Designing an antibody against an RnfH family protein

The target is an RnfH family protein from Gammaproteobacteria, or possibly one domain of it: MERTQQVWVAFAVPEQQFLISVPFEEGMTAAQAVQASGLSNQVDLPEPLQLGIFGVKVETDAVVHAGDRVEVFT

The starting antibody Fv has a heavy chain (HC) and a light chain (LC), each numbered sequentially: VH: EVKLVESGGGLVQPGGSLTLSCATSGFTFSIYWMYWVRQTPEKRLEWVAYITPYKGKSYYSDAVKGRFTISRDNAKNTLFLQMSRLKSEDTAVYYCARMTNNALAYWGQGTSVTVSS VL: DVVMTQTPLSLPVSLGDQASISCRSSQSIVDSNGDTLLHWYLQKPGQSPKLLIYKVSNRASGVPDRFSGSGSGTDFTLKISRVEAEDLGVYFCSQTNNDFQVTFGGGTKLEIK

Predicted starting complex, target first:
């Protein structure tokens, strides 16, 4: 039995919410999850880029784990 | 503010090589899909290549496959286009562009490439 | 390949007139999210193209509300309610396909008289 594990990427503005799954890869960083999601193609993201995992701020090079939800903070 | 500045254009003979650079600022370059687009002397706009932020996958129009290489240096916020075996039909103004909202939302000023003997 | 056909090639107008530019795609340009990936650009003389309208009807930042986009299926229209001198230039439509390739229409030159 093969299971593809996922990481979620989330971003919300008042009139639009995004929640995108990407395949998990061992060693994936929070920034790489955002890159893999294609979120940047769909909406202008805040600058500077600030990321969290389950609501807790992390560095862009923080390693994620399967099932994590990476958030782009406003 | 988002800023894109192309450089490296010039006059080159057929069969020659040239490398274009696009210096960027005002956004987190490493997470964006980046494009080269050219405008011919007849004023037609043509996409040339794009590169993904994740794993740096490169894609090319049929007109340039095998001759051009797009690359990025995320540490230096710079996009590149290496052009080889240049032909007269490659004569154009070359623009660097950032994709947002599935559109080419930000463009540089362009750099001119002329392939002539 | 998705071919984008613009009409007219040249559109002479007087200042204050309404202008209308048509763009037709050779096939559907709707993505998996249901968005229609039809965009409009303006290239003023001596300048690079600038995004004007994205996804049919959304004005890019700083674009005056006299610009409006509409259409469905394969037929799309850009309208300018009252043309101003700063609106002169070449208008291009484009599409983005599922492989993120972009093709452009041939352009419509908006010019005085």
């Amino acid at each position: 039995m093969e299971r593809t594990q996922q990481v979620w990427v989330a971003f919300a503005v008042p009139e639009q919410q995004f929640l995108i799954s990407v395949p998990f890869e061992e060693g994936m960083t929070a920034a790489q999850a955002v890159q893999a999601s294609g979120l940047s193609n769909q909406v202008d993201l805040p600058e500077p880029l600030q990321l969290g995992i389950f609501g807790v701020k992390v560095e862009t090079d923080a390693v994620v784990h399967a099932g994590d939800r990476v958030e782009v903070f406003t | 503010e988002v800023k894109l500045v192309e450089s490296g254009g010039g006059l080159v003979q057929p069969g020659g090589s040239l490398t274009l650079s696009c210096a960027t600022s005002g956004f987190t370059f490493s997470i964006y899909w980046m494009y080269w687009v050219r405008q011919t002397p007849e004023k037609r706009l043509e996409w040339v290549a794009y590169i993904t932020p994740y794993k740096g996958k490169s894609y090319y129009s049929d007109a340039v496959k095998g001759r051009f290489t797009i690359s990025r240096d995320n540490a230096k916020n710079t996009l590149f286009l290496q052009m080889s075996r240049l032909k007269s039909e490659d004569t154009a103004v070359y623009y660097c562009a950032r994709m947002t909202n599935n559109a080419l939302a930000y463009w540089g000023q362009g750099t001119s490439v002329t392939v002539s003997s | 390949d998705v071919v984008m056909t613009q009409t007219p090639l040249s559109l002479p107008v007087s200042l204050g007139d309404q202008a209308s530019i048509s763009c037709r795609s050779s096939q559907s340009i709707v993505d998996s999210n249901g968005d229609t990936l039809l965009h409009w650009y303006l290239q003023k003389p001596g300048q690079s193209p600038k995004l004007l309208i994205y996804k049919v009807s959304n004005r890019a930042s700083g674009v005056p509300d006299r610009f409006s986009g509409s259409g469905s299926g394969t037929d799309f229209t850009l309208k300018i309610s009252r043309v101003e001198a700063e609106d002169l230039g070449v208008y291009f439509c484009s599409q983005t396909n599922n492989d993120f390739q972009v093709t452009f229409g041939g352009g419509t030159k908006l010019e005085i008289k």

All structures and outcomes here are computed predictions, not laboratory measurements.

Design 1 made two replacements, HC isoleucine 31 to leucine and HC tyrosine 54 to serine. HC Ile31 had packed against the target's Gln35, Ser40 and Leu49, while HC Tyr54 had hydrogen-bonded to Glu25 and rested on Met28, Gln32, Gln35 and Ala36. The variant came out far behind the starting antibody, which remained the current lead. No reliable pose emerged. Serine is too small to cover a tyrosine's footprint, a plausible cause, though the two changes were not separated.

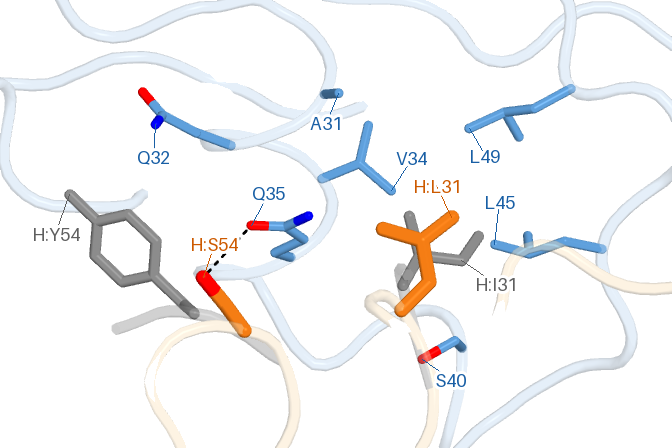
HC isoleucine 31 to leucine and tyrosine 54 to serine near target Gln32, Gln35, Ser40 and Leu49, with old side chains gray, new ones orange and target residues blue. Here and below, any dashes link polar atoms that lie close in one sampled model; the text counts only contacts that most of the models share.

Design 2 paired HC isoleucine 31 to leucine with HC asparagine 102 to aspartate. HC Asn102 had shared a backbone hydrogen bond with target Asn41. The result was far inferior by the score and was dropped. The complex could not be modelled with confidence. Aspartate may have been unwelcome near the target's acidic Asp44, and although leucine appeared in both designs so far, it had not been tested alone.

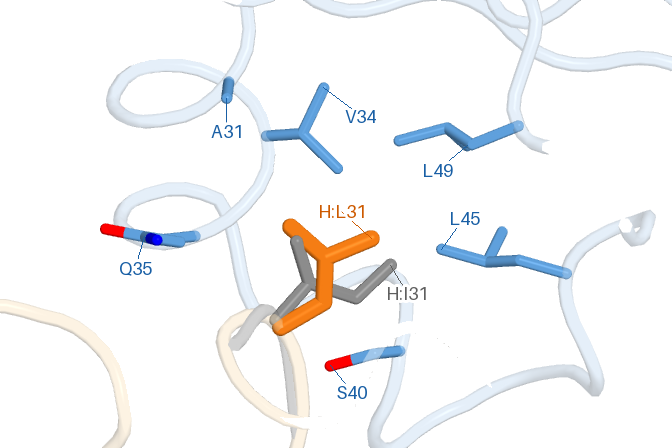
HC isoleucine 31 to leucine beside target Gln35, Ser40, Leu45 and Leu49.

Design 3 changed HC threonine 100 to arginine and HC asparagine 102 to isoleucine, both in the third HC binding loop. The threonine had lain against target Asp44, and the asparagine had bonded to Asn41 through its backbone. The modelled interface improved, and this became the current lead. HC Arg100 added a salt bridge to Asp44, while HC Ile102 kept the backbone bond and leaned on Gln42. Pairing opposite charges and covering more surface could each have helped.

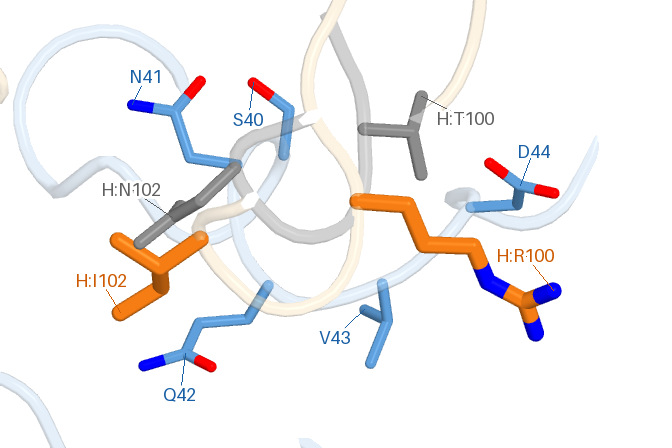
HC threonine 100 to arginine and asparagine 102 to isoleucine along target residues Ser40 to Asp44.

Design 4 tried HC phenylalanine 27 to lysine and LC asparagine 33 to leucine. The old residues had only grazed the target, at Glu47 and Gln42 respectively. The variant fell far behind the current lead in the prediction. It gave no dependable pose, and such faint contacts do not explain the drop. Perhaps one of these residues supported its own loop's shape.

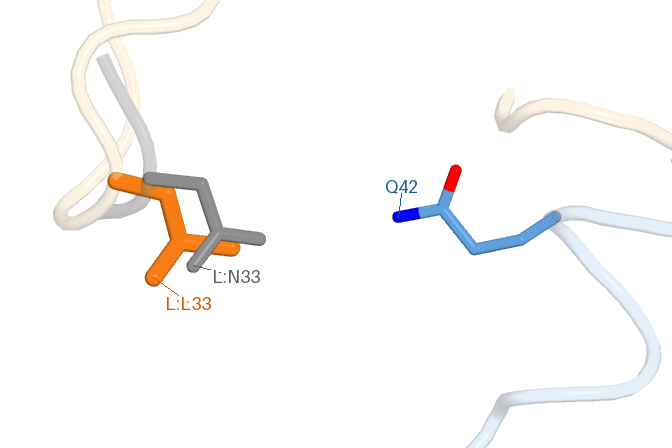
LC asparagine 33 to leucine near target Gln42, with the variant laid onto the earlier pose.

Design 5 introduced HC proline 53 to aspartate and HC asparagine 101 to aspartate. The proline had sat against target Gln35, and the asparagine had made backbone hydrogen bonds with Asn41 and Gln42. This pair was inferior by the score and was set aside. HC Asp101 preserved those bonds, but HC Asp53 hardly reached Gln35, and LC contacts with Asn41 and Gln42 disappeared. Extra negative charge probably suited this acidic target poorly.

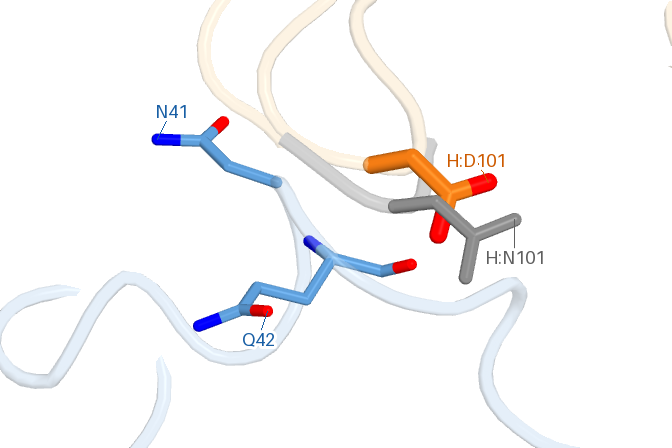
HC asparagine 101 to aspartate beside target Asn41 and Gln42.

Design 6 combined HC threonine 28 to proline with HC tyrosine 106 to lysine. The threonine had hydrogen-bonded to target Glu47, partly through its backbone, and the tyrosine to Asp44. The modelled interface deteriorated sharply, so the current lead stood. No trustworthy pose was found. Proline has neither a hydroxyl nor a backbone NH to donate a hydrogen bond, which may have mattered, as might losing the ring at HC position 106.

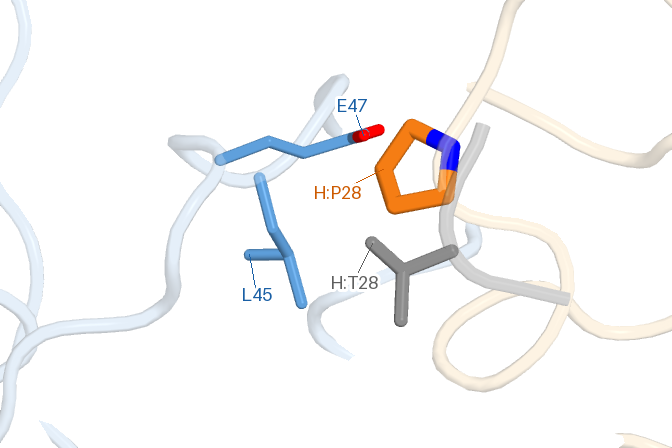
HC threonine 28 to proline near target Leu45 and Glu47, with the variant laid onto the earlier pose.

Design 7 took HC phenylalanine 27 to tyrosine and HC tyrosine 106 to tryptophan. The first had brushed target Glu47, and the second had hydrogen-bonded to Asp44. The prediction was about level with the current lead, which was kept. HC Tyr27 made no lasting contact and HC Trp106 only skimmed Asp44, while HC Lys57 gained a salt bridge to Glu25. The lost hydrogen bond was apparently dispensable or compensated, and keeping both positions aromatic may have preserved the local structure.

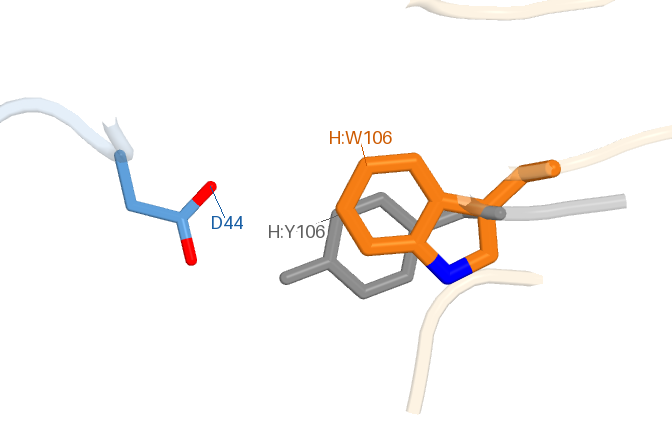
HC tyrosine 106 to tryptophan near target Asp44.

Design 8 switched HC proline 53 to asparagine and HC arginine 100 to valine. These had supplied packing on target Gln35 and a salt bridge to Asp44. The variant was far inferior by the score and went no further. Its placement on the target was uncertain. Valine cannot pair with a charge, and removing proline may have loosened the second HC loop, so either could have contributed.

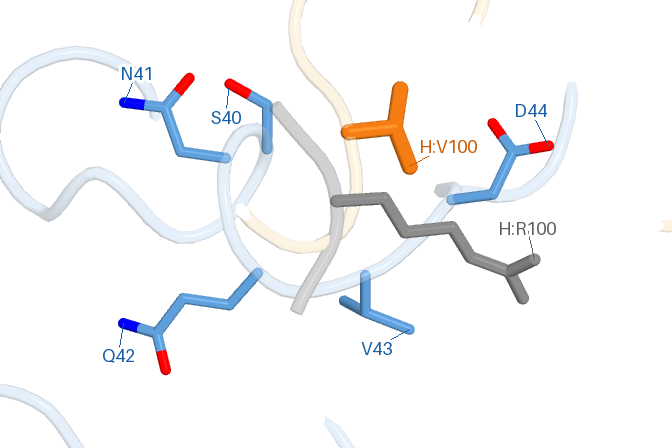
HC arginine 100 to valine beside target residues Ser40 to Asp44.

Design 9 tested HC tyrosine 54 to asparagine and HC arginine 100 to leucine. The tyrosine had spanned target Glu25, Met28, Gln32, Gln35 and Ala36, and the arginine had paired with Asp44. It came out behind in the prediction and was discarded. HC Asn54 managed just a hydrogen bond to Gln35, HC Leu100 packed on Val43 instead of Asp44, and HC Lys55 lost its salt bridge to Glu25. The weaker hold on both acidic residues and the smaller footprint probably outweighed the new contacts.

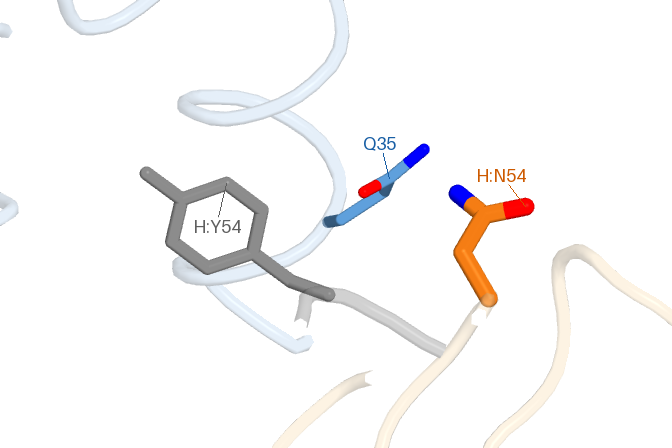
HC tyrosine 54 to asparagine near target Gln35, with the old binder laid onto the new pose.

Design 10 made the replacements HC tryptophan 33 to glutamine and HC tyrosine 54 to lysine. The tryptophan had covered target Gly38 and Asn41 and hydrogen-bonded to the Gln35 backbone, while the tyrosine had occupied its broad patch beside Glu25. The modelled interface deteriorated, leaving the current lead in place. HC Gln33 touched only Asn41 and HC Lys54 only Gln35, and the bridge from HC Lys55 to Glu25 vanished again. Flexible chains seemed poor substitutes for flat rings here.

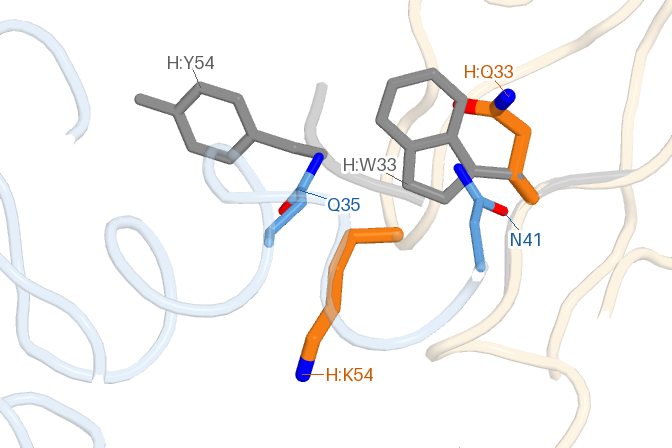
HC tyrosine 54 to lysine and tryptophan 33 to glutamine near target Gln35 and Asn41, with the old binder laid onto the new pose.

Design 11 changed HC tryptophan 33 to tyrosine and LC phenylalanine 100 to glycine. Both old rings had pressed on target Asn41, with the tryptophan also contacting Gly38 and Gln35. The pair was superior by the score and took over as the current lead. HC Tyr33 still covered Gly38 and Asn41, while LC Gly100 made no stable contact. HC Ser30 gained a backbone hydrogen bond to Gln35, and HC Tyr106 packed on Asp44. Less bulk around Asn41 may have let the loops settle, though neither replacement can take sole credit.

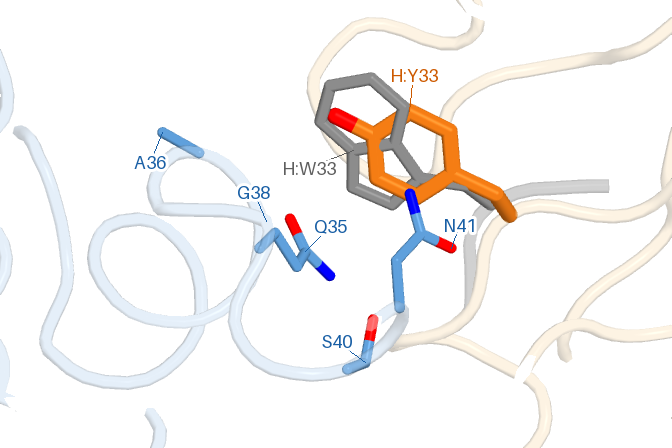
HC tryptophan 33 to tyrosine among target Gln35, Gly38, Ser40 and Asn41.

Design 12 brought in HC asparagine 101 to lysine and LC glutamine 101 to proline. The asparagine had bonded backbone to backbone with target Asn41 and Gln42, whereas the glutamine had no regular target contact. The variant came out far behind in the prediction and was not kept. HC Lys101 lost both bonds, and the first HC loop lost contacts with Leu45. Either the long lysine or the rigid proline may have disturbed the fit.

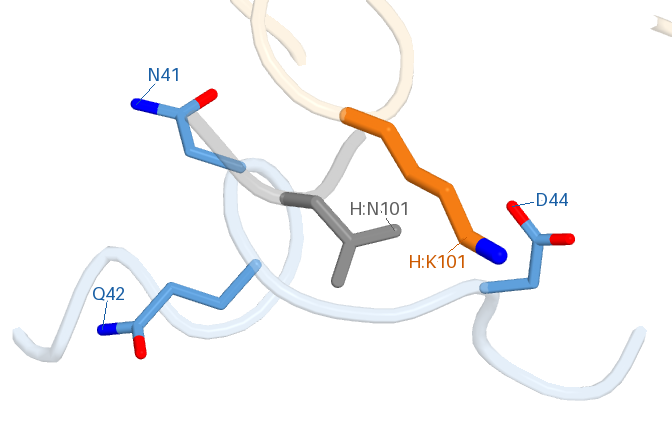
HC asparagine 101 to lysine near target Asn41, Gln42 and Asp44.

Design 13 tried HC isoleucine 31 to valine and LC asparagine 97 to alanine. The isoleucine had packed on target Gln35, Leu45 and Leu49 and made a backbone hydrogen bond to Ser40, while the asparagine had no consistent contact. The modelled interface improved, making this the current lead. HC Val31 retained Gln35 and Ser40 but gave up both leucines, and HC Tyr32 now packed on Leu45. LC Ala97 stayed clear of the target. The contacts do not clearly explain the gain.

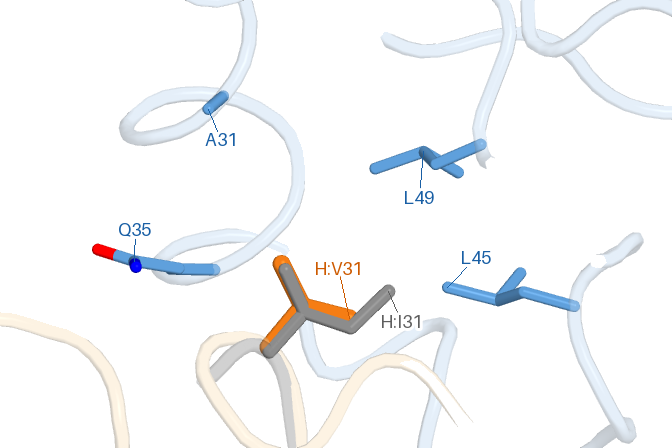
HC isoleucine 31 to valine among target Ala31, Gln35, Leu45 and Leu49.

Design 14 combined HC valine 31 to leucine and HC isoleucine 102 to leucine. The old side chains had rested on target Gln35 and Gln42 respectively. The result was roughly equal by the score, so the current lead was retained. HC Leu31 traded Gln35 for Leu45 and Leu49, HC Leu102 added packing on Asn41, and both kept their backbone bonds. Leucine could therefore fit at HC position 31, suggesting that the accompanying replacements or the earlier background mattered in designs 1 and 2.

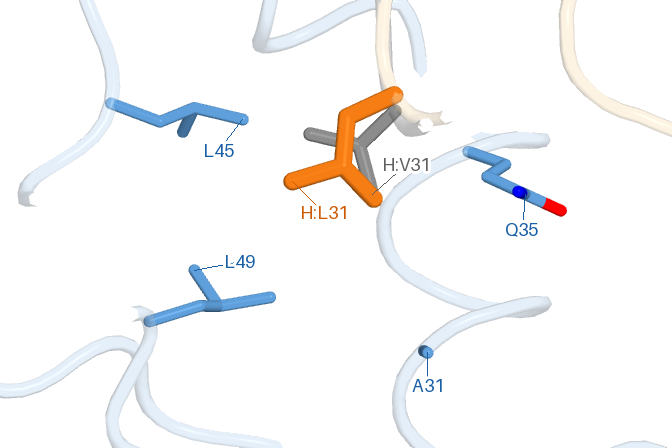
HC valine 31 to leucine among target Ala31, Gln35, Leu45 and Leu49.

Design 15 took HC tyrosine 33 to leucine and HC arginine 100 to tyrosine. The old residues had packed on target Asn41 and formed a salt bridge with Asp44 respectively. The modelled interface deteriorated greatly, and the variant was dropped. HC Leu33 scarcely met Ser40 and Asn41, and HC Tyr100 lay against Val43 and Asp44 without a charge to offer. Losing the ring over Asn41 along with the salt bridge probably accounted for the decline.

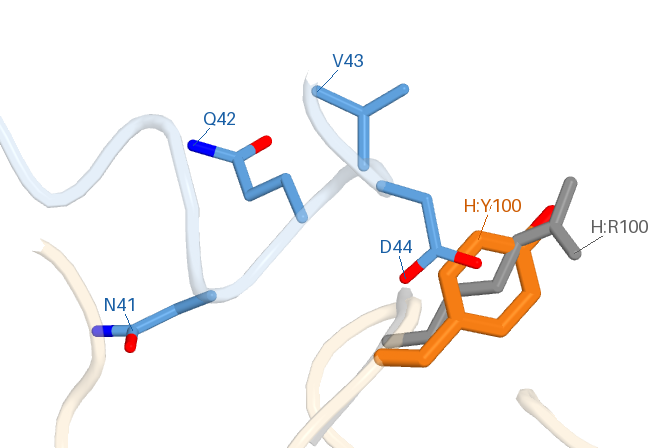
HC arginine 100 to tyrosine beside target residues Asn41 to Asp44.

The best overall was design 13, which came out far ahead of the start in the prediction and had a confidently modelled interface. It carried HC Val31, Tyr33, Arg100 and Ile102, together with LC Ala97 and Gly100.

Its sequence was: VH: EVKLVESGGGLVQPGGSLTLSCATSGFTFSVYYMYWVRQTPEKRLEWVAYITPYKGKSYYSDAVKGRFTISRDNAKNTLFLQMSRLKSEDTAVYYCARMRNIALAYWGQGTSVTVSS VL: DVVMTQTPLSLPVSLGDQASISCRSSQSIVDSNGDTLLHWYLQKPGQSPKLLIYKVSNRASGVPDRFSGSGSGTDFTLKISRVEAEDLGVYFCSQTANDGQVTFGGGTKLEIK

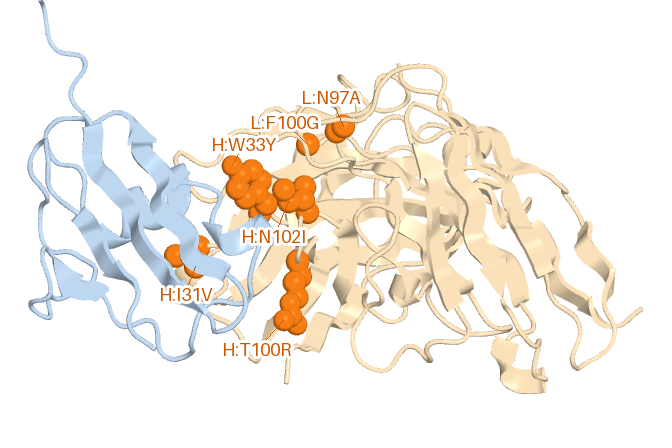
The final complex, with the target pale blue, the binder pale orange and side chains that differ from the start as orange spheres.

The predictions favored an interface carried by the HC. Target Asp44 was best met by HC Arg98 and Arg100, with HC Tyr106 alongside. The patch formed by Glu25, Met28, Gln32, Gln35 and Ala36 suited a broad ring at HC Tyr54, flanked by HC Pro53 and the positive HC Lys55. Around Asn41 and Gln42, the preference was for an aromatic at HC position 33, backbone hydrogen bonds from HC Asn101 and a branched hydrophobic residue at HC position 102, with LC position 100 free to be small. HC position 31 accepted valine, isoleucine or, in the later background, leucine, with its backbone bonded to Ser40.

Since replacements always came in pairs, these preferences are inferences. The predictions argued against adding aspartate to the contact loops, removing the charge at HC position 100, or giving up the rings at HC positions 33 and 54. Designs that added lysine or proline also fell behind, so positive charge seemed useful only where it could reach an acidic partner without disturbing the fit.